# Fitting a minibinder to an ATP synthase subunit

A site built from β-strands poses a double chemical problem. Its exposed backbone needs hydrogen-bond partners, while the greasy side chains alongside need shelter from water. Here a binder also had to accommodate several acidic residues, which are costly to bury without a partner.

The target was a flowering-plant (Mesangiospermae) protein containing the N-terminal domain of the ATP synthase F1 delta/epsilon subunit.

Target sequence: MQILLVDMVIVPATTGQMGVLPGHVATIAELKPGVLSVHEGNDVTKYFVSSGFAFIHGNSVADIVAVEAVPVDRIDVNLVQKGLQDFTQKLNSASTDLEKAEAQIGVDVHSALNSALTG

Starting minibinder, 84 residues: QRLLAAGRLPDELRNIDGSSPEELRAAARKILRALYGDELSEEEIDRRAAAIARDMDAFRDLVRRFLEKEFGGPVEVFRFAFRQ

The starting design paired its C-terminal strand with target strands and touched neighbouring surfaces with its first helix, the following loop and its fourth helix. Each variant was compared with its parent, the best design up to that point. All structures and binding effects here are model predictions, and experiments might show something different.

## 1. R8→E, R60→K, F82→L

The prediction for R8→E, R60→K and F82→L was a neutral change, so the parent stayed. Binder E8 still touched target I105, and K60 preserved the salt bridge to target D63. On the binder's strand, the smaller L82 gave up target V6 and V9 but held M8, V20 and P22, suggesting that this position did not require a ring.

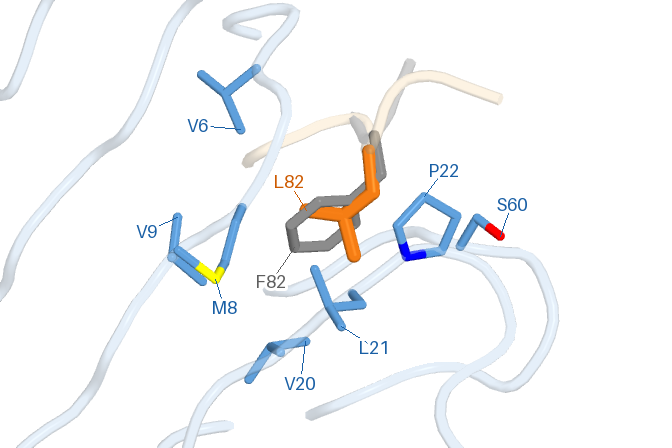
F82→L, with the old side chain in gray, the new one in orange and target residues including M8, V20 and P22 in blue. Dashes in these pictures mark polar contacts in a single prediction; some don't hold up in repeat predictions, and the text doesn't count them.

## 2. L3→N, F80→K, F82→A

Against the parent, L3→N with F80→K and F82→A gave weaker predicted binding. Binder F80 had filled a hydrophobic pocket of target L4, V6, V9, L36, V38 and I64, of which lysine reached only V6 and V9. The binder's A82 side chain touched only target P22, and N3 lost target F48 and V109. Reduced nonpolar burial probably hurt, though the blame could not be divided.

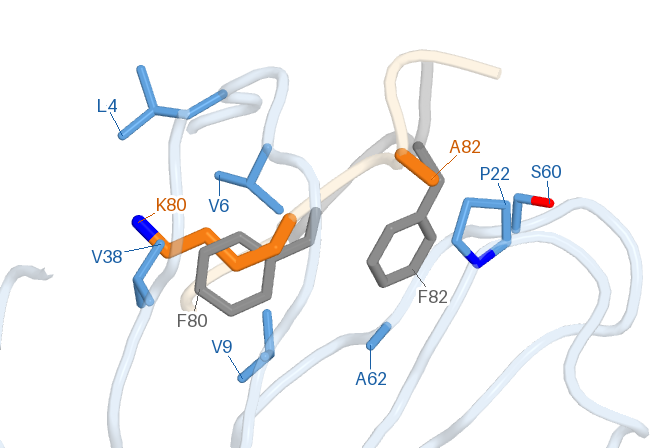
F82→A and F80→K among target V6, V9, P22 and V38.

## 3. M56→N, V63→K, F80→W

The binder bearing M56→N, V63→K and F80→W was predicted to stick far worse than the parent. It could not be placed reliably, leaving its contacts unknown. Binder M56 and V63, on the fourth helix, had both covered target F55, a job that polar side chains may do poorly. Tryptophan may also have crowded the pocket around binder position 80.

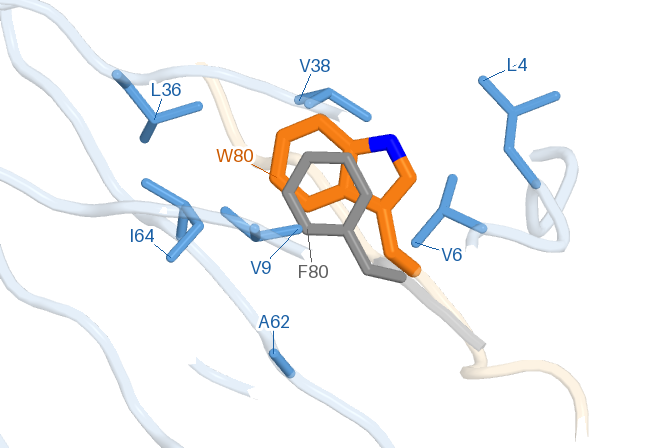
F80→W with target L4, V9, L36, V38 and I64.

## 4. L9→N, E76→R, F82→L

With L9→N, E76→R and F82→L, the complex was predicted to form more readily, and this variant became the parent. In the binder's loop, L9 had rested against a partly polar patch. Asparagine kept the contact with target F53 while adding hydrogen bonds to target E30, S51 and the G52 backbone.

Binder R76 kept its backbone bond to target A66 and removed a negative charge beside target E68, although binder R2 lost its salt bridge there. Binder L82 sat as in variant 1. Better polar matching plausibly explained the gain, but no substitution was tested alone.

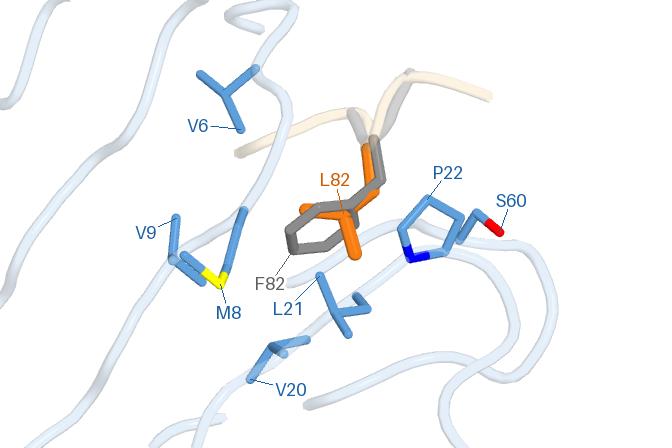
F82→L beside target M8, V20, L21 and P22.

## 5. L24→F, R60→Q, F80→N

The L24→F, R60→Q, F80→N variant was compared with the parent, and its predicted binding was far worse. Binder N80 hydrogen-bonded to the backbone of target A62 but left most of the hydrophobic pocket unfilled, probably a poor trade. Binder Q60 replaced the salt bridge to target D63 with hydrogen bonds, while F24 touched target I28 as leucine had.

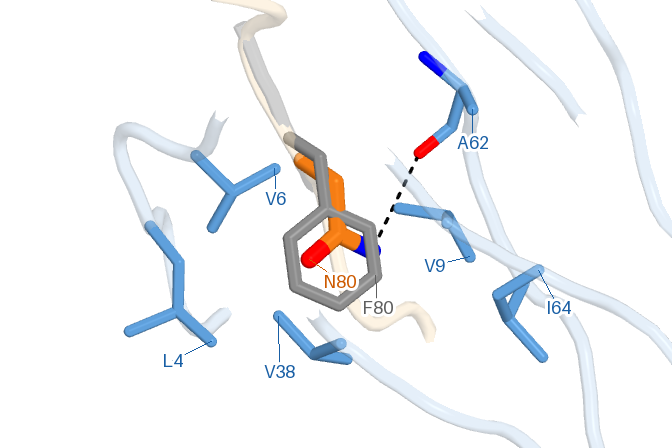
F80→N near target V6, V9, A62 and I64.

## 6. L3→F, S19→W, F78→Y

With L3→F, S19→W and F78→Y in place, the design was expected to outperform the parent, and all three were carried forward. Binder L3 had no lasting contact in the parent, whereas phenylalanine reached target F48 and L113. On the strand, Y78 lost target L36 and Y47 but hydrogen-bonded to the backbone of target A69, presumably through its hydroxyl. Either change could have helped. Binder W19 had no consistent target partner, so the contacts suggested no role for it.

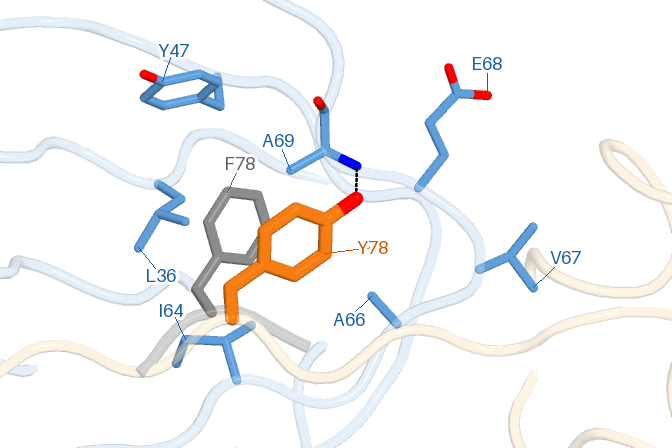
F78→Y with target Y47, I64, E68 and A69.

## 7. L24→Y, L82→K, R83→S

In the model, L24→Y, L82→K and R83→S amounted to a large setback. Binder S83 lost the salt bridge to target D7 and the backbone bond to target V6. Binder K82 picked up D7 but abandoned target M8, V20 and L21, so the replacement ion pair apparently could not cover the losses. Binder Y24 made fuller contact with target I28.

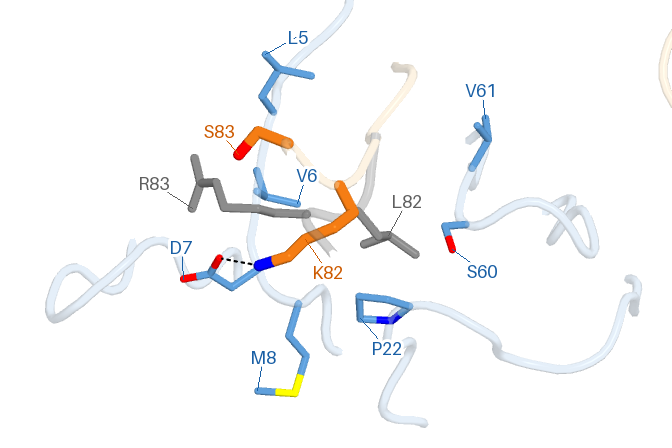
L82→K and R83→S beside target V6, D7, M8 and P22.

## 8. R76→L, R79→L, L82→F

Relative to the parent, R76→L with R79→L and L82→F gave far weaker computed binding. No trustworthy arrangement of the complex emerged. Binder R79 had laid its long side chain against target M1, I3 and V61 while pairing its charge with target D63. Leucine offers no such charge, making it a likelier suspect than F82, which earlier designs had accommodated.

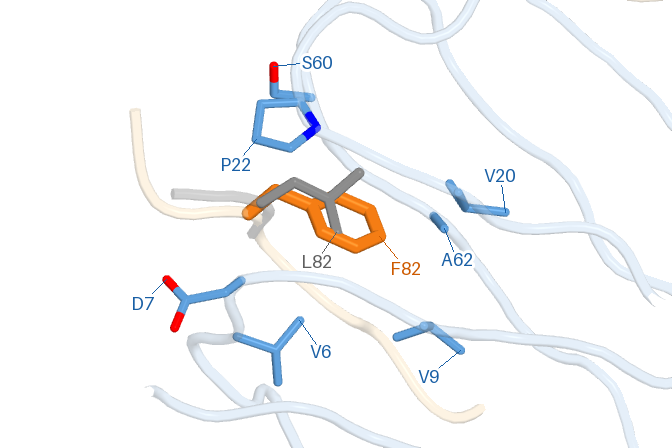
L82→F with target V6, V9, V20 and P22.

## 9. F3→L, R64→F, F71→L

A binder carrying F3→L, R64→F and F71→L was expected to hold the target far less well than the parent. Binder L3 let go of target F48 and L113, L71 only grazed target V67, and F64 kept arginine's contact with target V65. Binder A6 also lost its backbone hydrogen bonds to target S50 and S51, hinting that the two lost rings had helped seat the first helix.

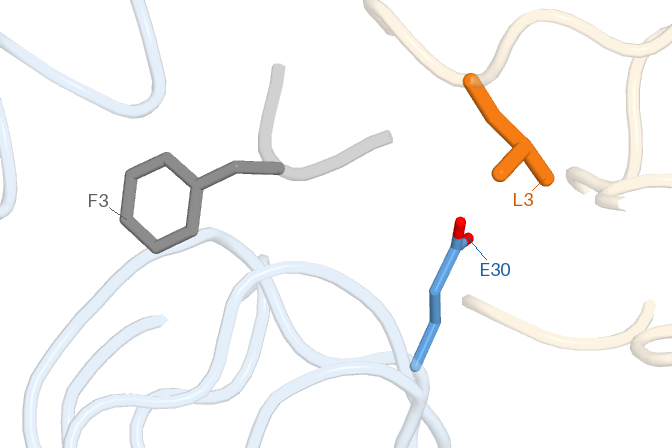
F3→L and target E30, with the old binder laid onto the new pose.

## 10. G7→S, R8→K, R83→E

After G7→S, R8→K and R83→E, the modelled complex formed far less readily. Binder E83 kept its backbone bond to target V6 but lost target L5 and the D7 salt bridge, and its negative charge probably repelled that aspartate. Binder K8 slipped away from target I105, while S7 made only the glancing contacts that glycine had.

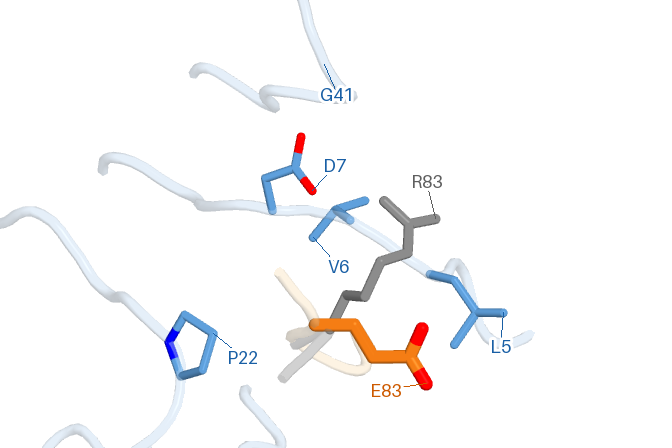
R83→E near target L5, V6 and D7.

## 11. L13→K, F80→Y, A81→L

When the L13→K, F80→Y, A81→L variant was set against the parent, its computed binding was worse. Binder Y80 retained the pocket contacts and L81 added target I3 and V61, but K13 in the loop lost target F53 and the binder shifted position. The cost may have come from uncovering that ring or from burying a hydroxyl in a greasy pocket.

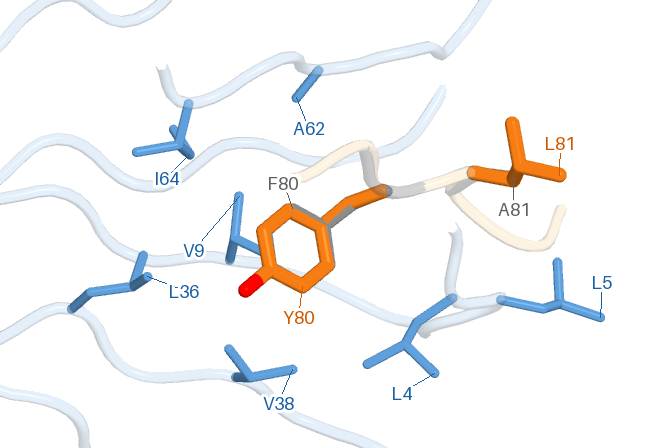
F80→Y and A81→L among target L4, L5, V9 and V38.

## 12. L4→Y, N9→D, Q84→F

Making L4→Y, N9→D and Q84→F left the parent as much the better predicted binder. Binder D9 lost asparagine's hydrogen bonds to target E30, L31, S51 and G52, plausibly because a carboxylate cannot donate them and repels glutamate. Binder Y4 left target F87 and H110. At the binder's tip, F84 settled against target P22 without rescuing the variant.

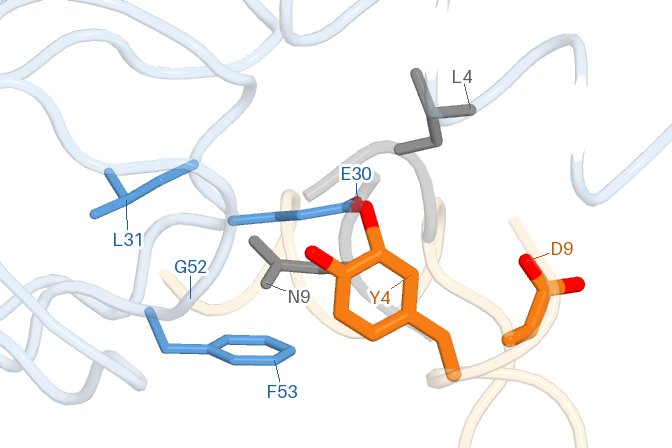
L4→Y and N9→D with target E30, L31, G52 and F53, the old binder overlaid on the new pose.

## 13. F3→L, G7→L, R76→Y

The computed verdict on F3→L, G7→L and R76→Y was a major setback. Binder L3 and L7 both met target F53, and position 3 no longer reached target F48 or L113. Glycine had sat close to target S50 and S51, so leucine may have forced the first helix aside. Binder Y76 preserved the backbone bond to target A66.

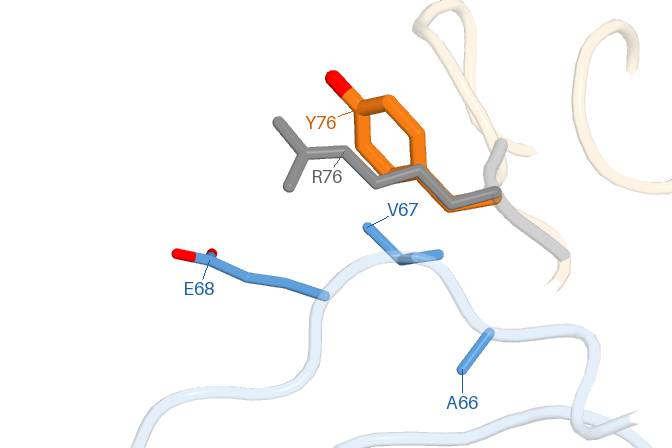
R76→Y alongside target A66, V67 and E68.

## 14. R8→E, R14→K, L82→F

Compared with the parent, R8→E with R14→K and L82→F was predicted to bind far more weakly. Binder F82 regained target V6 and V9, but E8 lost target I105, K14 lost a faint contact with target E30, and A6 lost its hydrogen bonds. Glutamate at position 8 had been tolerated in variant 1, so context may have mattered. The contacts did not fully explain the size of the drop.

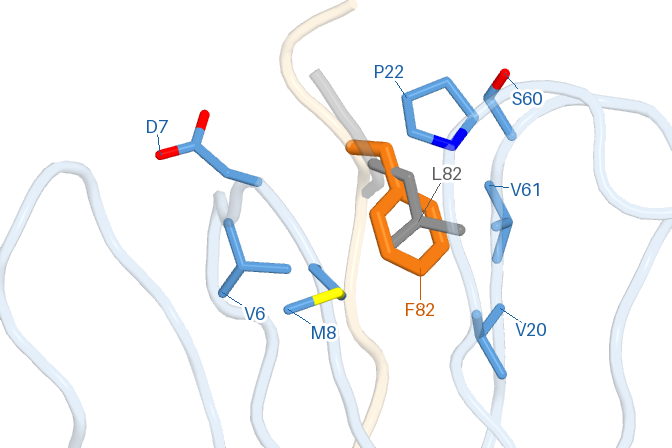
L82→F beside target V6, M8, V20 and P22.

## 15. A6→E, L24→I, R79→Q

The binder with A6→E, L24→I and R79→Q was modelled as sticking far worse than the parent. Binder E6 lost alanine's hold on target S50, S51 and V67, and nearby N9 lost its bonds to target E30 and S51, suggesting that glutamate did not fit. Binder Q79 reduced the salt bridge with target D63 to a hydrogen bond, while I24 leaned on target I28.

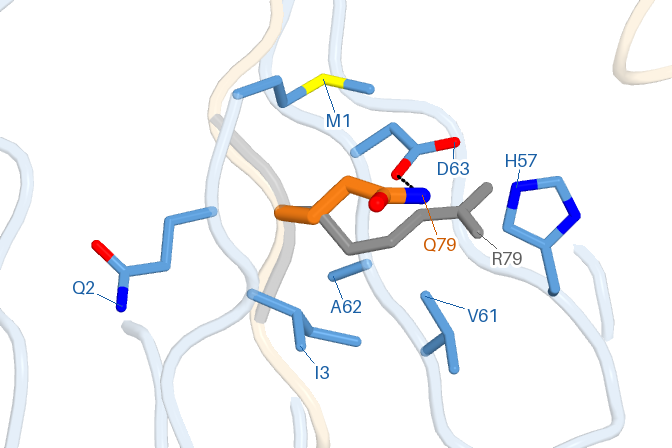
R79→Q with target M1, I3, V61 and D63.

## 16. N9→L, R76→E, Y78→F

Upon N9→L, R76→E and Y78→F, the complex was expected to form less readily. All three restored starting residues. Binder L9 still touched target E30, S51 and F53 but made no hydrogen bonds, F78 lost the bond to target A69, and E76 returned an acid beside target E68. The result supported the value of these polar matches as a group.

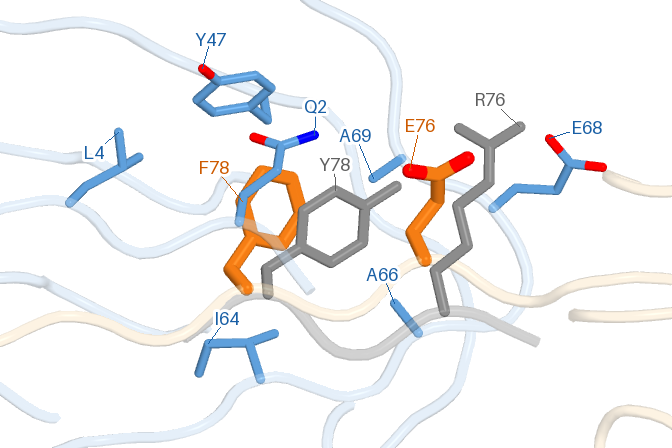
Y78→F and R76→E near target Y47, A66, E68 and A69.

## 17. R14→N, M56→W, R79→N

The R14→N, M56→W, R79→N variant was judged far worse than the parent in predicted binding. Binder N79 hydrogen-bonded to target D63 without a salt bridge, again suggesting that the charge mattered. Binder W56 gained target I28 but lost I56, and N14 no longer brushed target E30. The binder also moved on the target, and its A6 came away from target S50 and S51.

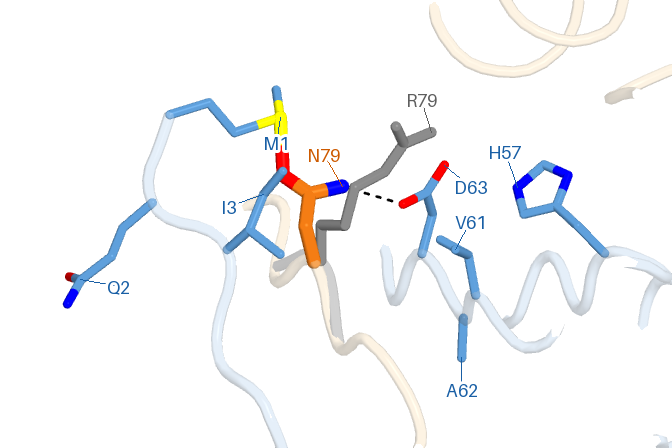
R79→N beside target M1, I3 and D63.

## 18. R8→Q, L13→I, V77→E

Introducing R8→Q, L13→I and V77→E was predicted to leave the parent the better binder by far. In the binder's loop, Q8 lost target I105 and I13 lost target F53, so shape may have mattered at position 13 as well as greasiness. Binder V77 had touched target M1 and D63, whereas glutamate met target V65 instead, perhaps repelled by the aspartate.

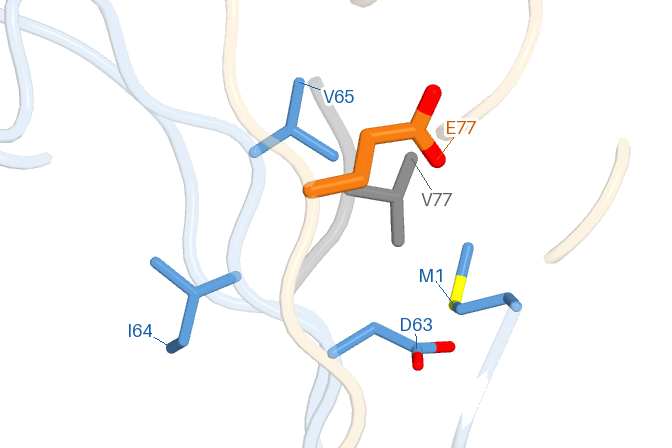
V77→E with target M1, D63, I64 and V65.

## 19. F71→Y, V75→L, R83→Y

For F71→Y, V75→L and R83→Y, the prediction was a large setback. The binder's placement was too uncertain to read new contacts. In the parent, F71 had touched target V67, V75 had touched target A66, and R83 had paired with target D7. Tyrosine cannot supply that positive charge, a possible cause shared with variants 7 and 10.

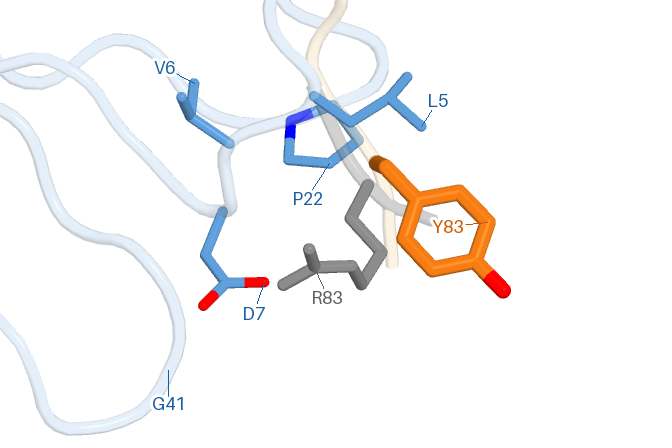
R83→Y with target L5, V6 and D7.

## The best design and what this target wants

Variant 6 was the best overall, with far better predicted binding than the start. It carried L9→N, E76→R and F82→L from variant 4, plus L3→F, S19→W and F78→Y.

Final sequence: QRFLAAGRNPDELRNIDGWSPEELRAAARKILRALYGDELSEEEIDRRAAAIARDMDAFRDLVRRFLEKEFGGPVRVYRFALRQ

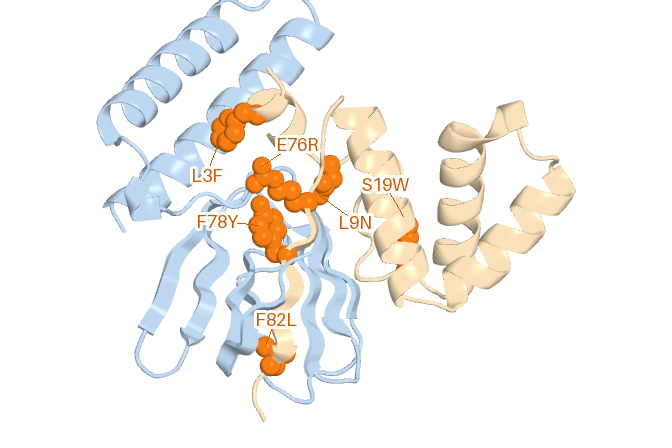
The final complex, with the target in pale blue, the binder in pale orange and side chains that differ from the start as orange spheres.

Because substitutions came in groups, preferences at single positions remain inferences. The predictions favored a binder strand paired with the target's backbone, carrying phenylalanine at 80 and leucine at 82 for the hydrophobic surfaces. They favored arginines at 79 and 83 opposite target D63 and D7, tyrosine at 78 to reach the backbone of target A69, and arginine over glutamate at 76.

Elsewhere on the binder, they favored phenylalanine at 3 against target F48 and L113, small residues at 6 and 7, and asparagine at 9 for the polar patch around target E30 and S51. Nonpolar side chains at binder positions 13, 56, 63 and 71 covered target F53, F55 and V67.

The changes to avoid, by these predictions, were polar or oversized residues at 80, alanine or lysine at 82, bulk at 6 or 7, loss of positive charge at 79 or 83, and new acids facing the target's own.